A nanobody against a Chloroflexota HAD-IA family hydrolase

The target was the HAD-IA family hydrolase from Chloroflexota bacterium: MPSVMIKAILFDLDDTLFSLSGCEAEALRRTLGSVGLLESLPADFVQRYAAISSGYWLAKAADDDTRATRAHIIESSWRDFLARFDLDASRALELAEAFWAAFCASSALNPGAREVVENLAGQYRLGMVTNGYSDSQRGRLAAAGWSDRFDPLLISEEAGVAKPDPRIFQMALERLDLGAADVLYVGDSLSHDREGCLRAGIRFCHYCPDPAPATGAPKCYYRIRNLLDLEGLLRELA

The starting nanobody, numbered sequentially along its chain, was: QVQLVETGGGLVQPGGSLRLSCTASGFTSSILGMTWYRQAPGKQRELVAVIVGDDGWTNYTDSVRGRFTISRDNTKNMVYLQMNSLKPEDTAVYYCNVGILKSWGQGTQVTVSS

In silico complex, binder last:
């Protein structure tokens, strides 16, 4: 067979179509603004929050202890954030709750994401495989006007399994009623998306806007630096 | 312990209006962030509207923008969802929620049909 035509495109959500840092920044600004604290923070407060938050998420992953809840991680991140800026840390739960509500309604997209999704709709089946929570993933999709855009929509919390485990990709293929060769996956993570696609036999397109790929990057994957380049790639694969 | 009670659902014809209320109790301070969700039969629970802070920053899922309005009364720890120009696709059980908790009340049924 000369080439297998792509029939469906699976997207990652965070740091592919959506800017995770952009959604966090929007949520932080809305939350801190609602209590009059925004003006008292340094310009890099978003990055400082992200550093604290990522520390808790990494500790959860390394501990292999499922007793740490999302609520605990986010509240602890807020408590440490408030303490580091000499703010009232007893407000941590209140602010964490507001932050999560705002985050779940955030729709900061990466450049070209809206255009590429809208241009490809109707030409391909569009689906999504994402690691995350039901409320944040579905909420942000809804805020972007994409409540029904992606079918299948596989979210790791709902599926009970996460990338890079090939089972979540296999669930997507079953929902599509397609073989792995019929599908292109577009994602940003080598450890989750590329690894999962490799295990599932799905062709992987690495979205990587940075100009220099890592030395020794696998030659068998596709790479785009701009989401709008995906249309050109799909024409080449036809 | 935080408790959320939704009221105001009912049967309404297309184009009609309903006002949902969410009463929150068990809080020791003001509630900064509150969200309305809905769940139609056979579908996942979806975000409808969010309100954050006393100034009332709001956002909505695209399908209800311009038709639904979320608001709050901090003196009563209440959040409202005014639903206008209702459509059959708005039929669902509606829930309110506070922030990152996954505790859900019973919800209130909204049915839009002729």
């Amino acid at each position: 067979m000369p080439s297998v035509m792509i029939k469906a495109i699976l997207f990652d959500l965070d740091d592919t179509l959506f800017s995770l840092s952009g959604c966090e920044a929007e949520a932080l600004r809305r939350t801190l603004g609602s209590v009059g604290l925004l003006e008292s923070l340094p310009a890099d407060f978003v990055q400082r929050y992200a550093a604290i938050s990522s520390g808790y998420w990494l500790a959860k992953a390394a501990d292999d202890d499922t007793r740490a809840t999302r609520a605990h991680i986010i509240e602890s991140s807020w408590r440490d954030f408030l303490a580091r800026f000499d703010l009232d840390a007893s407000r941590a739960l209140e602010l964490a709750e507001a932050f999560w509500a705002a985050f779940c309604a955030s729709s900061a997209l990466n450049p070209g994401a809206r255009e590429v999704v809208e241009n490809l709709a109707g030409q391909y089946r569009l689906g999504m495989v994402t690691n995350g929570y039901s409320d944040s993933q579905r909420g942000r999709l809804a805020a972007a006007g994409w409540s029904d855009r992606f079918d299948p929509l596989l979210i790791s919390e709902e599926a009970g399994v996460a990338k890079p485990d090939p089972r979540i990709f296999q669930m997507a293929l079953e929902r599509l009623d397609l073989g792995a060769a019929d599908v292109l996956y577009v994602g940003d993570s080598l450890s989750h998306d590329r690894e999962g696609c490799l295990r599932a036999g799905i062709r992987f397109c690495h979205y990587c806007p940075d100009p220099a790929p890592a030395t020794g990057a696998p030659k068998c994957y596709y790479r785009i630096r701009n989401l709008l380049d995906l249309e050109g790639l799909l024409r080449e694969l036809a | 312990q935080v408790q959320l009670v939704e009221t105001g659902g009912g049967l309404v014809q297309p184009g009609g209006s309903l006002r949902l209320s969410c009463t929150a109790s068990g809080f020791t301070s003001s509630i900064l962030g509150m969200t309305w969700y809905r769940q139609a039969p056979g579908k996942q629970r979806e975000l409808v509207a969010v309100i954050v802070g006393d100034d009332g920053w709001t956002n909505y899922t695209d399908s209800v923008r311009g038709r639904f309005t979320i608001s709050r009364d901090n003196t009563k720890n209440m959040v409202y969802l005014q639903m206008n120009s209702l459509k059959p696709e708005d039929t669902a059980v509606y829930y309110c929620n506070v922030g990152i908790l996954k505790s859900w009340g019973q919800g209130t049924q909204v049915t839009v049909s002729s």

All structures and binding effects here were computed, and they would need to be confirmed by experiment.

The first variant, Leu32→Tyr in CDR1, was predicted to be strongly deleterious. In the starting design, the leucine lay against the target's Val35, Glu94 and Ala98, but with tyrosine the nanobody could not be placed reliably. A rigid, hydroxyl-bearing ring may be too large for this mostly nonpolar patch. The starting design remained the reference, the best design so far.

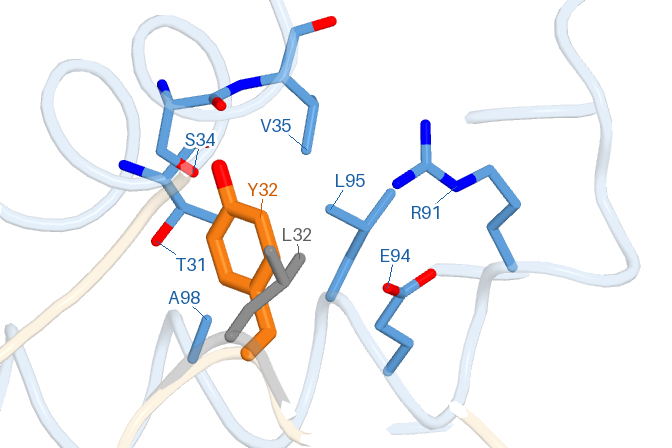
Leu32→Tyr superposed on the reference pose near target Val35, Glu94 and Ala98, with the old side chain gray, the new one orange and target residues blue. These views use one predicted model apiece and draw its polar contacts as dashes; a bond that most other predictions lack is treated as absent in the text.

With Ile100→Leu in CDR3, the modelled interface improved greatly. Isoleucine had contacted the target's Ala71, Ile74 and Trp100. Leucine kept these partners and also reached Arg70, Ala96 and Glu97. The two side chains are the same size, so moving the branch one carbon farther from the backbone probably gave a better fit between the target's helices. Elsewhere, binder Leu32 lost contact with target Glu94, and binder Val52 with target Ala102. This variant became the reference.

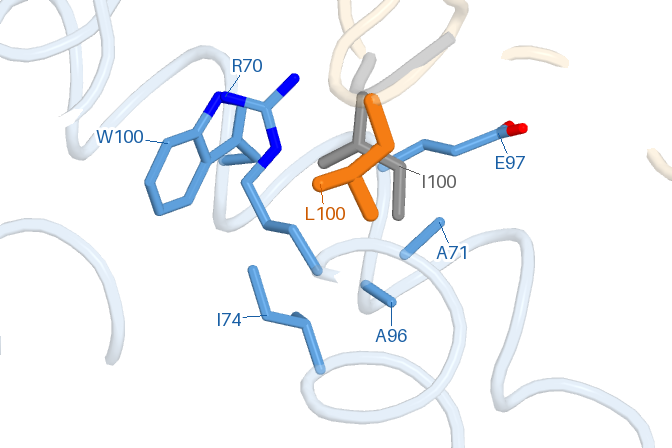
Ile100→Leu among target Arg70, Ala71, Ile74, Ala96, Glu97 and Trp100.

Gly33→Leu + Lys102→Gly ranked far lower and gave no dependable binding geometry. In the reference, Gly33 of CDR1 only grazed target Ala98, and Lys102 of CDR3 sat near the similarly charged target Arg70. Removing the lysine should have eased that repulsion, but leucine may have been too bulky at position 33, or the new glycine may have loosened CDR3. The effects could not be separated, and neither edit was kept.

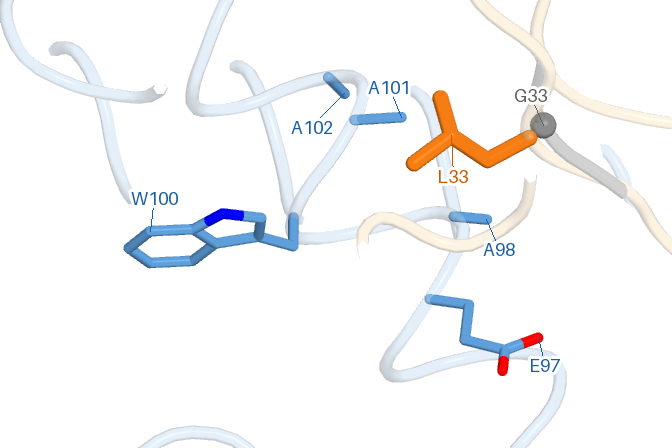
Gly33→Leu overlaid on the reference pose, near target Ala98, Trp100 and Ala101.

Asn59→Ser in CDR2 was predicted to be deleterious. Asparagine had formed a hydrogen bond to the backbone of target Ala105, which the shorter serine hardly reached. Framework Thr61 also lost contact with target Ala142, although binder Leu32 regained target Glu94. The missing hydrogen bond was the likeliest cost, and Asn59 stayed.

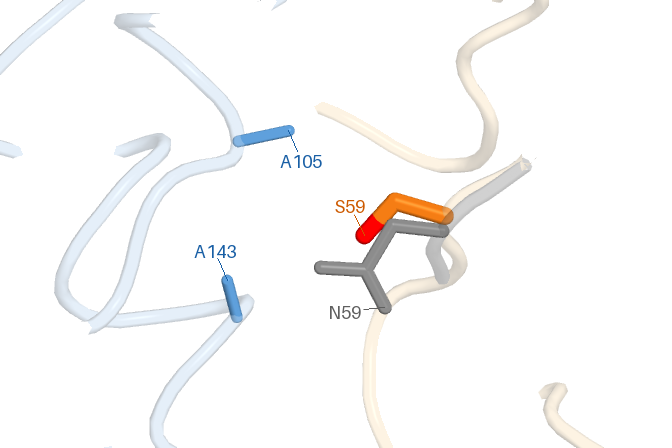
Asn59→Ser beside target Ala105 and Ala143.

For Thr28→Asp + Gly53→Lys, the modelled interface deteriorated sharply, leaving the nanobody's position uncertain. Thr28 in CDR1 had made no consistent contact with the target, and Gly53 in CDR2 had merely brushed target Ser34, so the old contacts explained little. The new charges may have been poorly placed, or the CDR2 turn may have needed the flexibility of glycine. The reference was unchanged.

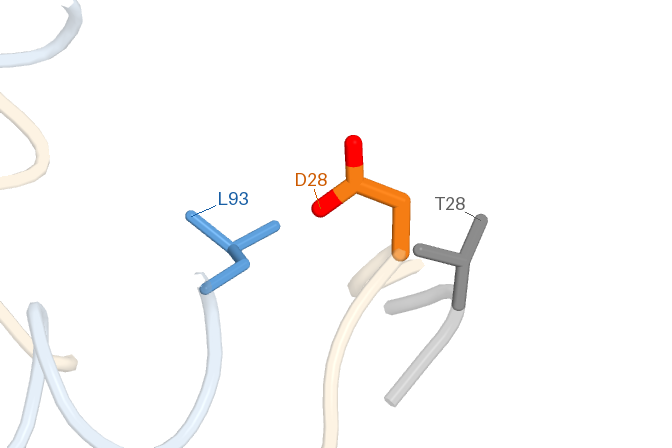
Thr28→Asp superposed on the reference pose, with target Leu93.

The variant Ser30→Asn + Lys102→Glu ranked higher. In CDR1, the serine's hydrogen bond to target Glu94 gave way to a packing contact between asparagine and the same residue. In CDR3, glutamate formed a salt bridge with target Arg70, where lysine had placed one positive charge beside another. Turning repulsion into attraction was a plausible source of the gain, but neither edit was tested alone. Both were carried into the new reference.

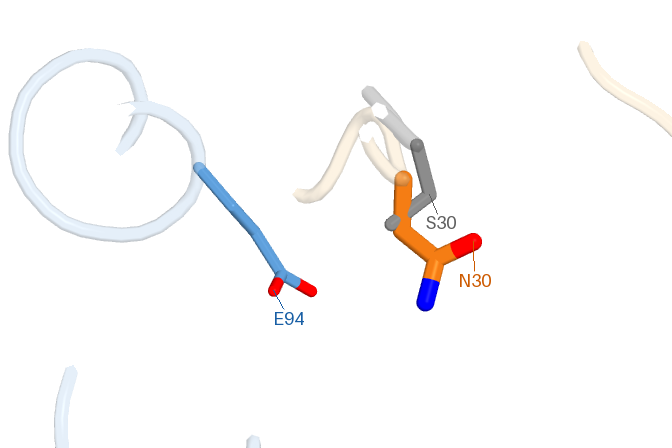
Ser30→Asn next to target Glu94.

Asn30→His + Leu100→Asp was predicted to be highly deleterious, and no convincing complex emerged. Asn30 had rested against target Glu94, while Leu100 had nestled among the target's Arg70, Ala71, Ile74, Ala96 and Trp100. Burying a carboxylate in such a largely hydrophobic site means stripping away its water, which probably hurt, though the histidine could also have contributed. Both edits were dropped.

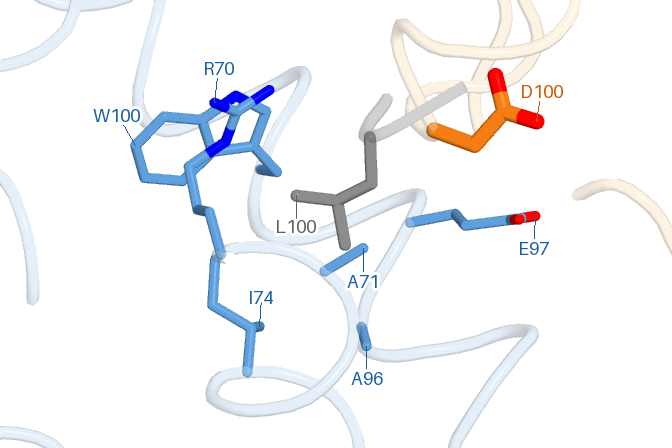
Leu100→Asp among target Arg70, Ala71, Ile74, Ala96, Glu97 and Trp100.

Leu32→Glu ranked much lower than the reference. The leucine had again been lying against the target's Val35, Glu94 and Ala98, and the variant had no well-defined pose. Glutamate would put a negative charge on a nonpolar surface and close to the target's own Glu94. Together with the tyrosine result, this suggested that the site preferred a moderately sized aliphatic side chain. Leu32 was retained.

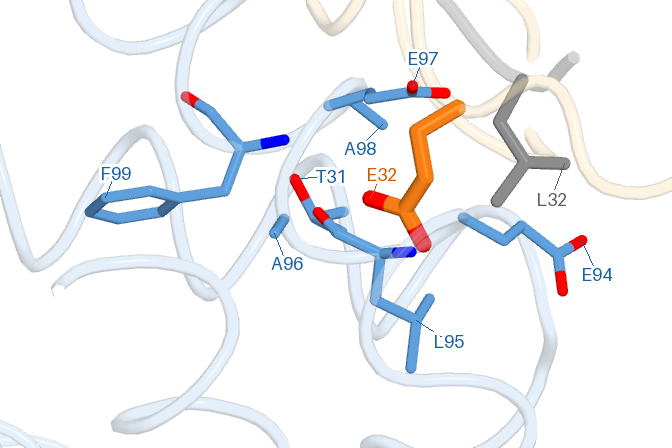
Leu32→Glu overlaid on the reference pose, near target Thr31, Glu94, Leu95 and Ala98.

Ser29→Thr in CDR1 was predicted to be neutral. Serine had touched target Glu94. Threonine kept that contact, reached target Leu93 and formed a hydrogen bond to target Glu97. Why these additions brought no clear gain was not evident from the contacts, and the reference kept its serine.

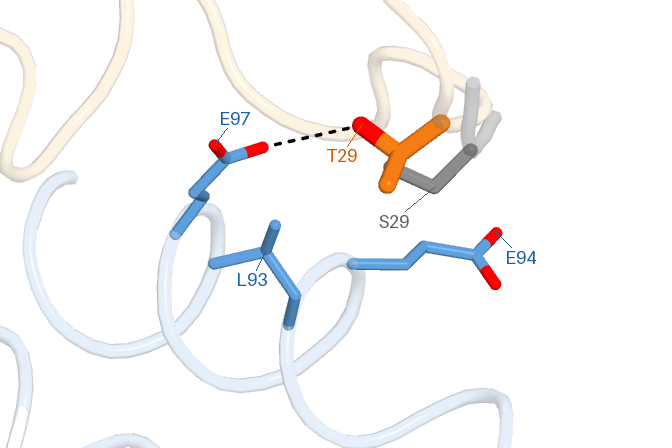
Ser29→Thr beside target Leu93, Glu94 and Glu97.

The modelled interface deteriorated with Leu100→Phe. Like leucine, the ring contacted the target's Ala71, Ile74, Ala96 and Trp100, but it lost Arg70 and picked up Glu97. The neighbouring binder Leu101 also gained a contact with target Asp135. The site could evidently hold an aromatic ring, but the results with isoleucine and phenylalanine suggested that shape mattered as well as hydrophobicity. Leu100 remained in place.

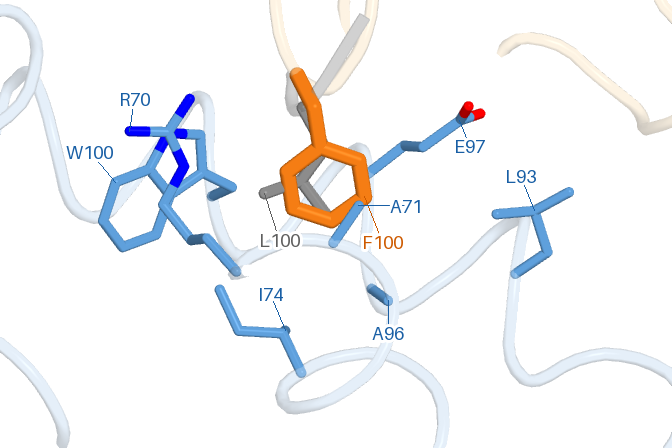
Leu100→Phe surrounded by target Arg70, Ala71, Ile74, Ala96, Glu97 and Trp100.

Leu32→Ser + Gly99→Leu ranked far below the reference, with no trustworthy placement on the target. Serine would remove most of the nonpolar surface that Leu32 had presented to the target's Val35, Glu94 and Ala98. Gly99 in CDR3 had skimmed the target's Glu97, Trp100 and Ala101, so a leucine there may have crowded the helix. Either change could have been responsible, and neither was adopted.

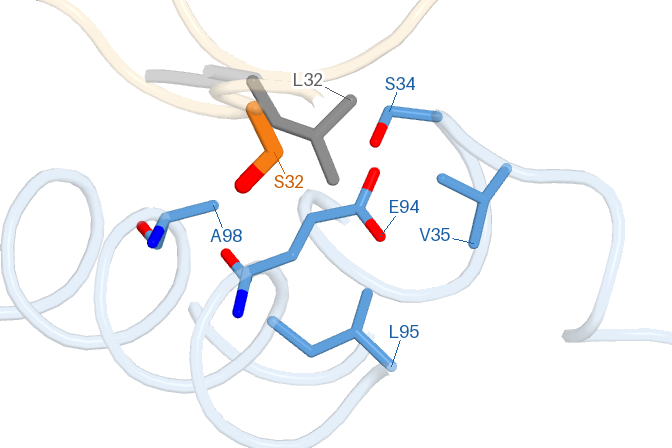
Leu32→Ser superposed on the reference pose, near target Val35, Glu94 and Ala98.

Trp57→Val in CDR2 was predicted to be severely deleterious. The tryptophan had spanned the target's Arg30, Ala102 and Ala105, and without it the model did not settle on a reliable pose. A broad indole ring can cover small alanines while lying along an arginine side chain, and valine was probably too short to bridge them. Trp57 was kept.

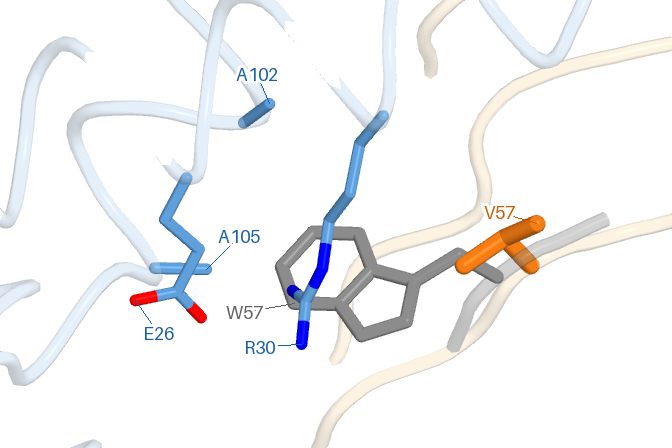
Trp57→Val near target Glu26, Arg30, Ala102 and Ala105.

Ser29→His was predicted to be beneficial. Where serine had contacted only target Glu94, histidine lay against the target's Leu93, Glu94 and Glu97 and formed a hydrogen bond to Glu97. Threonine had also bonded to Glu97 without a clear gain, so the advantage may have come from the ring's broader packing, which extended onto Glu97 itself. This variant became the reference.

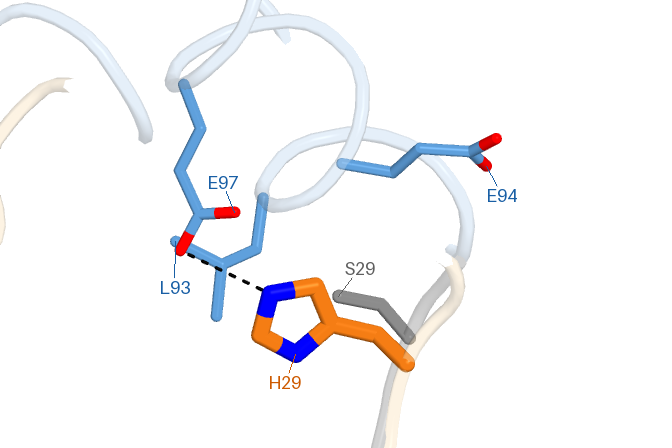
Ser29→His against target Leu93, Glu94 and Glu97.

With His29→Arg + Val52→Tyr, the modelled interface deteriorated substantially. Arginine kept the contacts with target Leu93 and Glu97 and made a salt bridge to Glu97, but lost Glu94. In CDR2, Val52 had only lightly touched the target. Tyrosine pressed against the target's Arg30, Thr31, Ala98 and Ala102, with hydrogen bonds to Thr31 and the Ala98 backbone. Meanwhile, binder Val50 lost target Ala101 and Ala105, and binder Trp57 lost target Ala102. The tyrosine may have propped its neighbours away from the helix, so that new bonds came at the expense of existing packing, although the arginine's share was unknown. Neither edit was carried forward.

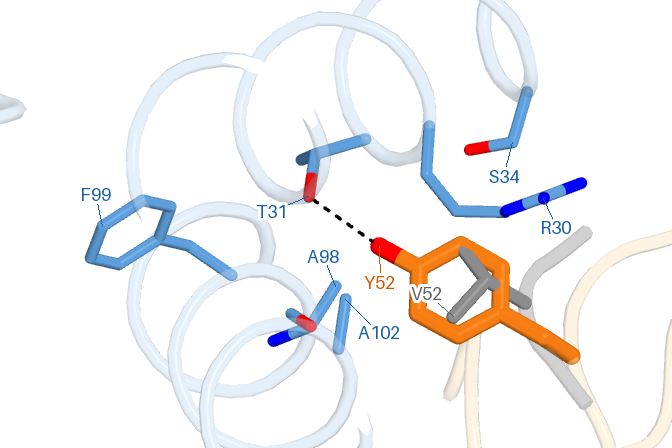
Val52→Tyr among target Arg30, Thr31, Ser34, Ala98 and Ala102.

Gly33→Ala ranked about level with the reference. The added methyl group turned a glancing contact with target Ala98 into direct packing, with no clear predicted benefit. There appeared to be room for a small side chain here, which left open whether leucine had been too large in the earlier paired variant. Gly33 stayed.

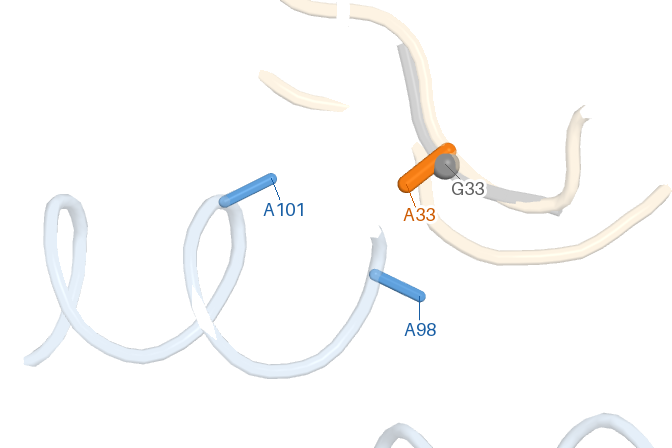
Gly33→Ala beside target Ala98 and Ala101.

The best design overall carried Ser29→His + Ser30→Asn + Ile100→Leu + Lys102→Glu. It ranked far higher than the starting nanobody, and its interface was predicted with confidence.

Its sequence was: QVQLVETGGGLVQPGGSLRLSCTASGFTHNILGMTWYRQAPGKQRELVAVIVGDDGWTNYTDSVRGRFTISRDNTKNMVYLQMNSLKPEDTAVYYCNVGLLESWGQGTQVTVSS

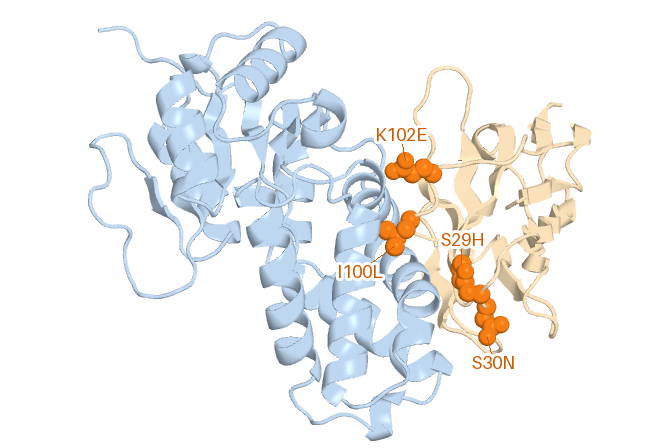
The whole final complex, with the target pale blue, the binder pale orange and side chains that differ from the start shown as orange spheres.

For this target, the predictions favor well-fitted hydrophobic side chains along the helix running from Leu93 to Ala105 and against its neighbours. On the binder, that means leucine at 100 for the site formed by target Ala71, Ile74, Ala96 and Trp100, leucine at 32 against target Val35 and Ala98, and tryptophan at 57 across target Arg30, Ala102 and Ala105. Binder Val50 and the framework residues Gln44, Leu47, Thr61 and Asp62 extended the modelled interface but were never varied.

Around this core, the predictions favor histidine at binder position 29 for packing and hydrogen bonding with target Glu97, and asparagine at 59 to reach the backbone of target Ala105. They also favor glutamate at 102 facing target Arg70, with the caveat that it was only tested together with Asn30.

The changes to avoid, by these predictions, are a charge or a large ring at binder position 32, isoleucine or phenylalanine in place of Leu100, and smaller side chains at 57 or 59. Aspartate at 100 and bulky residues at 33, 52, 53 or 99 also look risky, though each appeared only alongside another edit. New contacts alone did not ensure a predicted gain, particularly when existing packing was lost.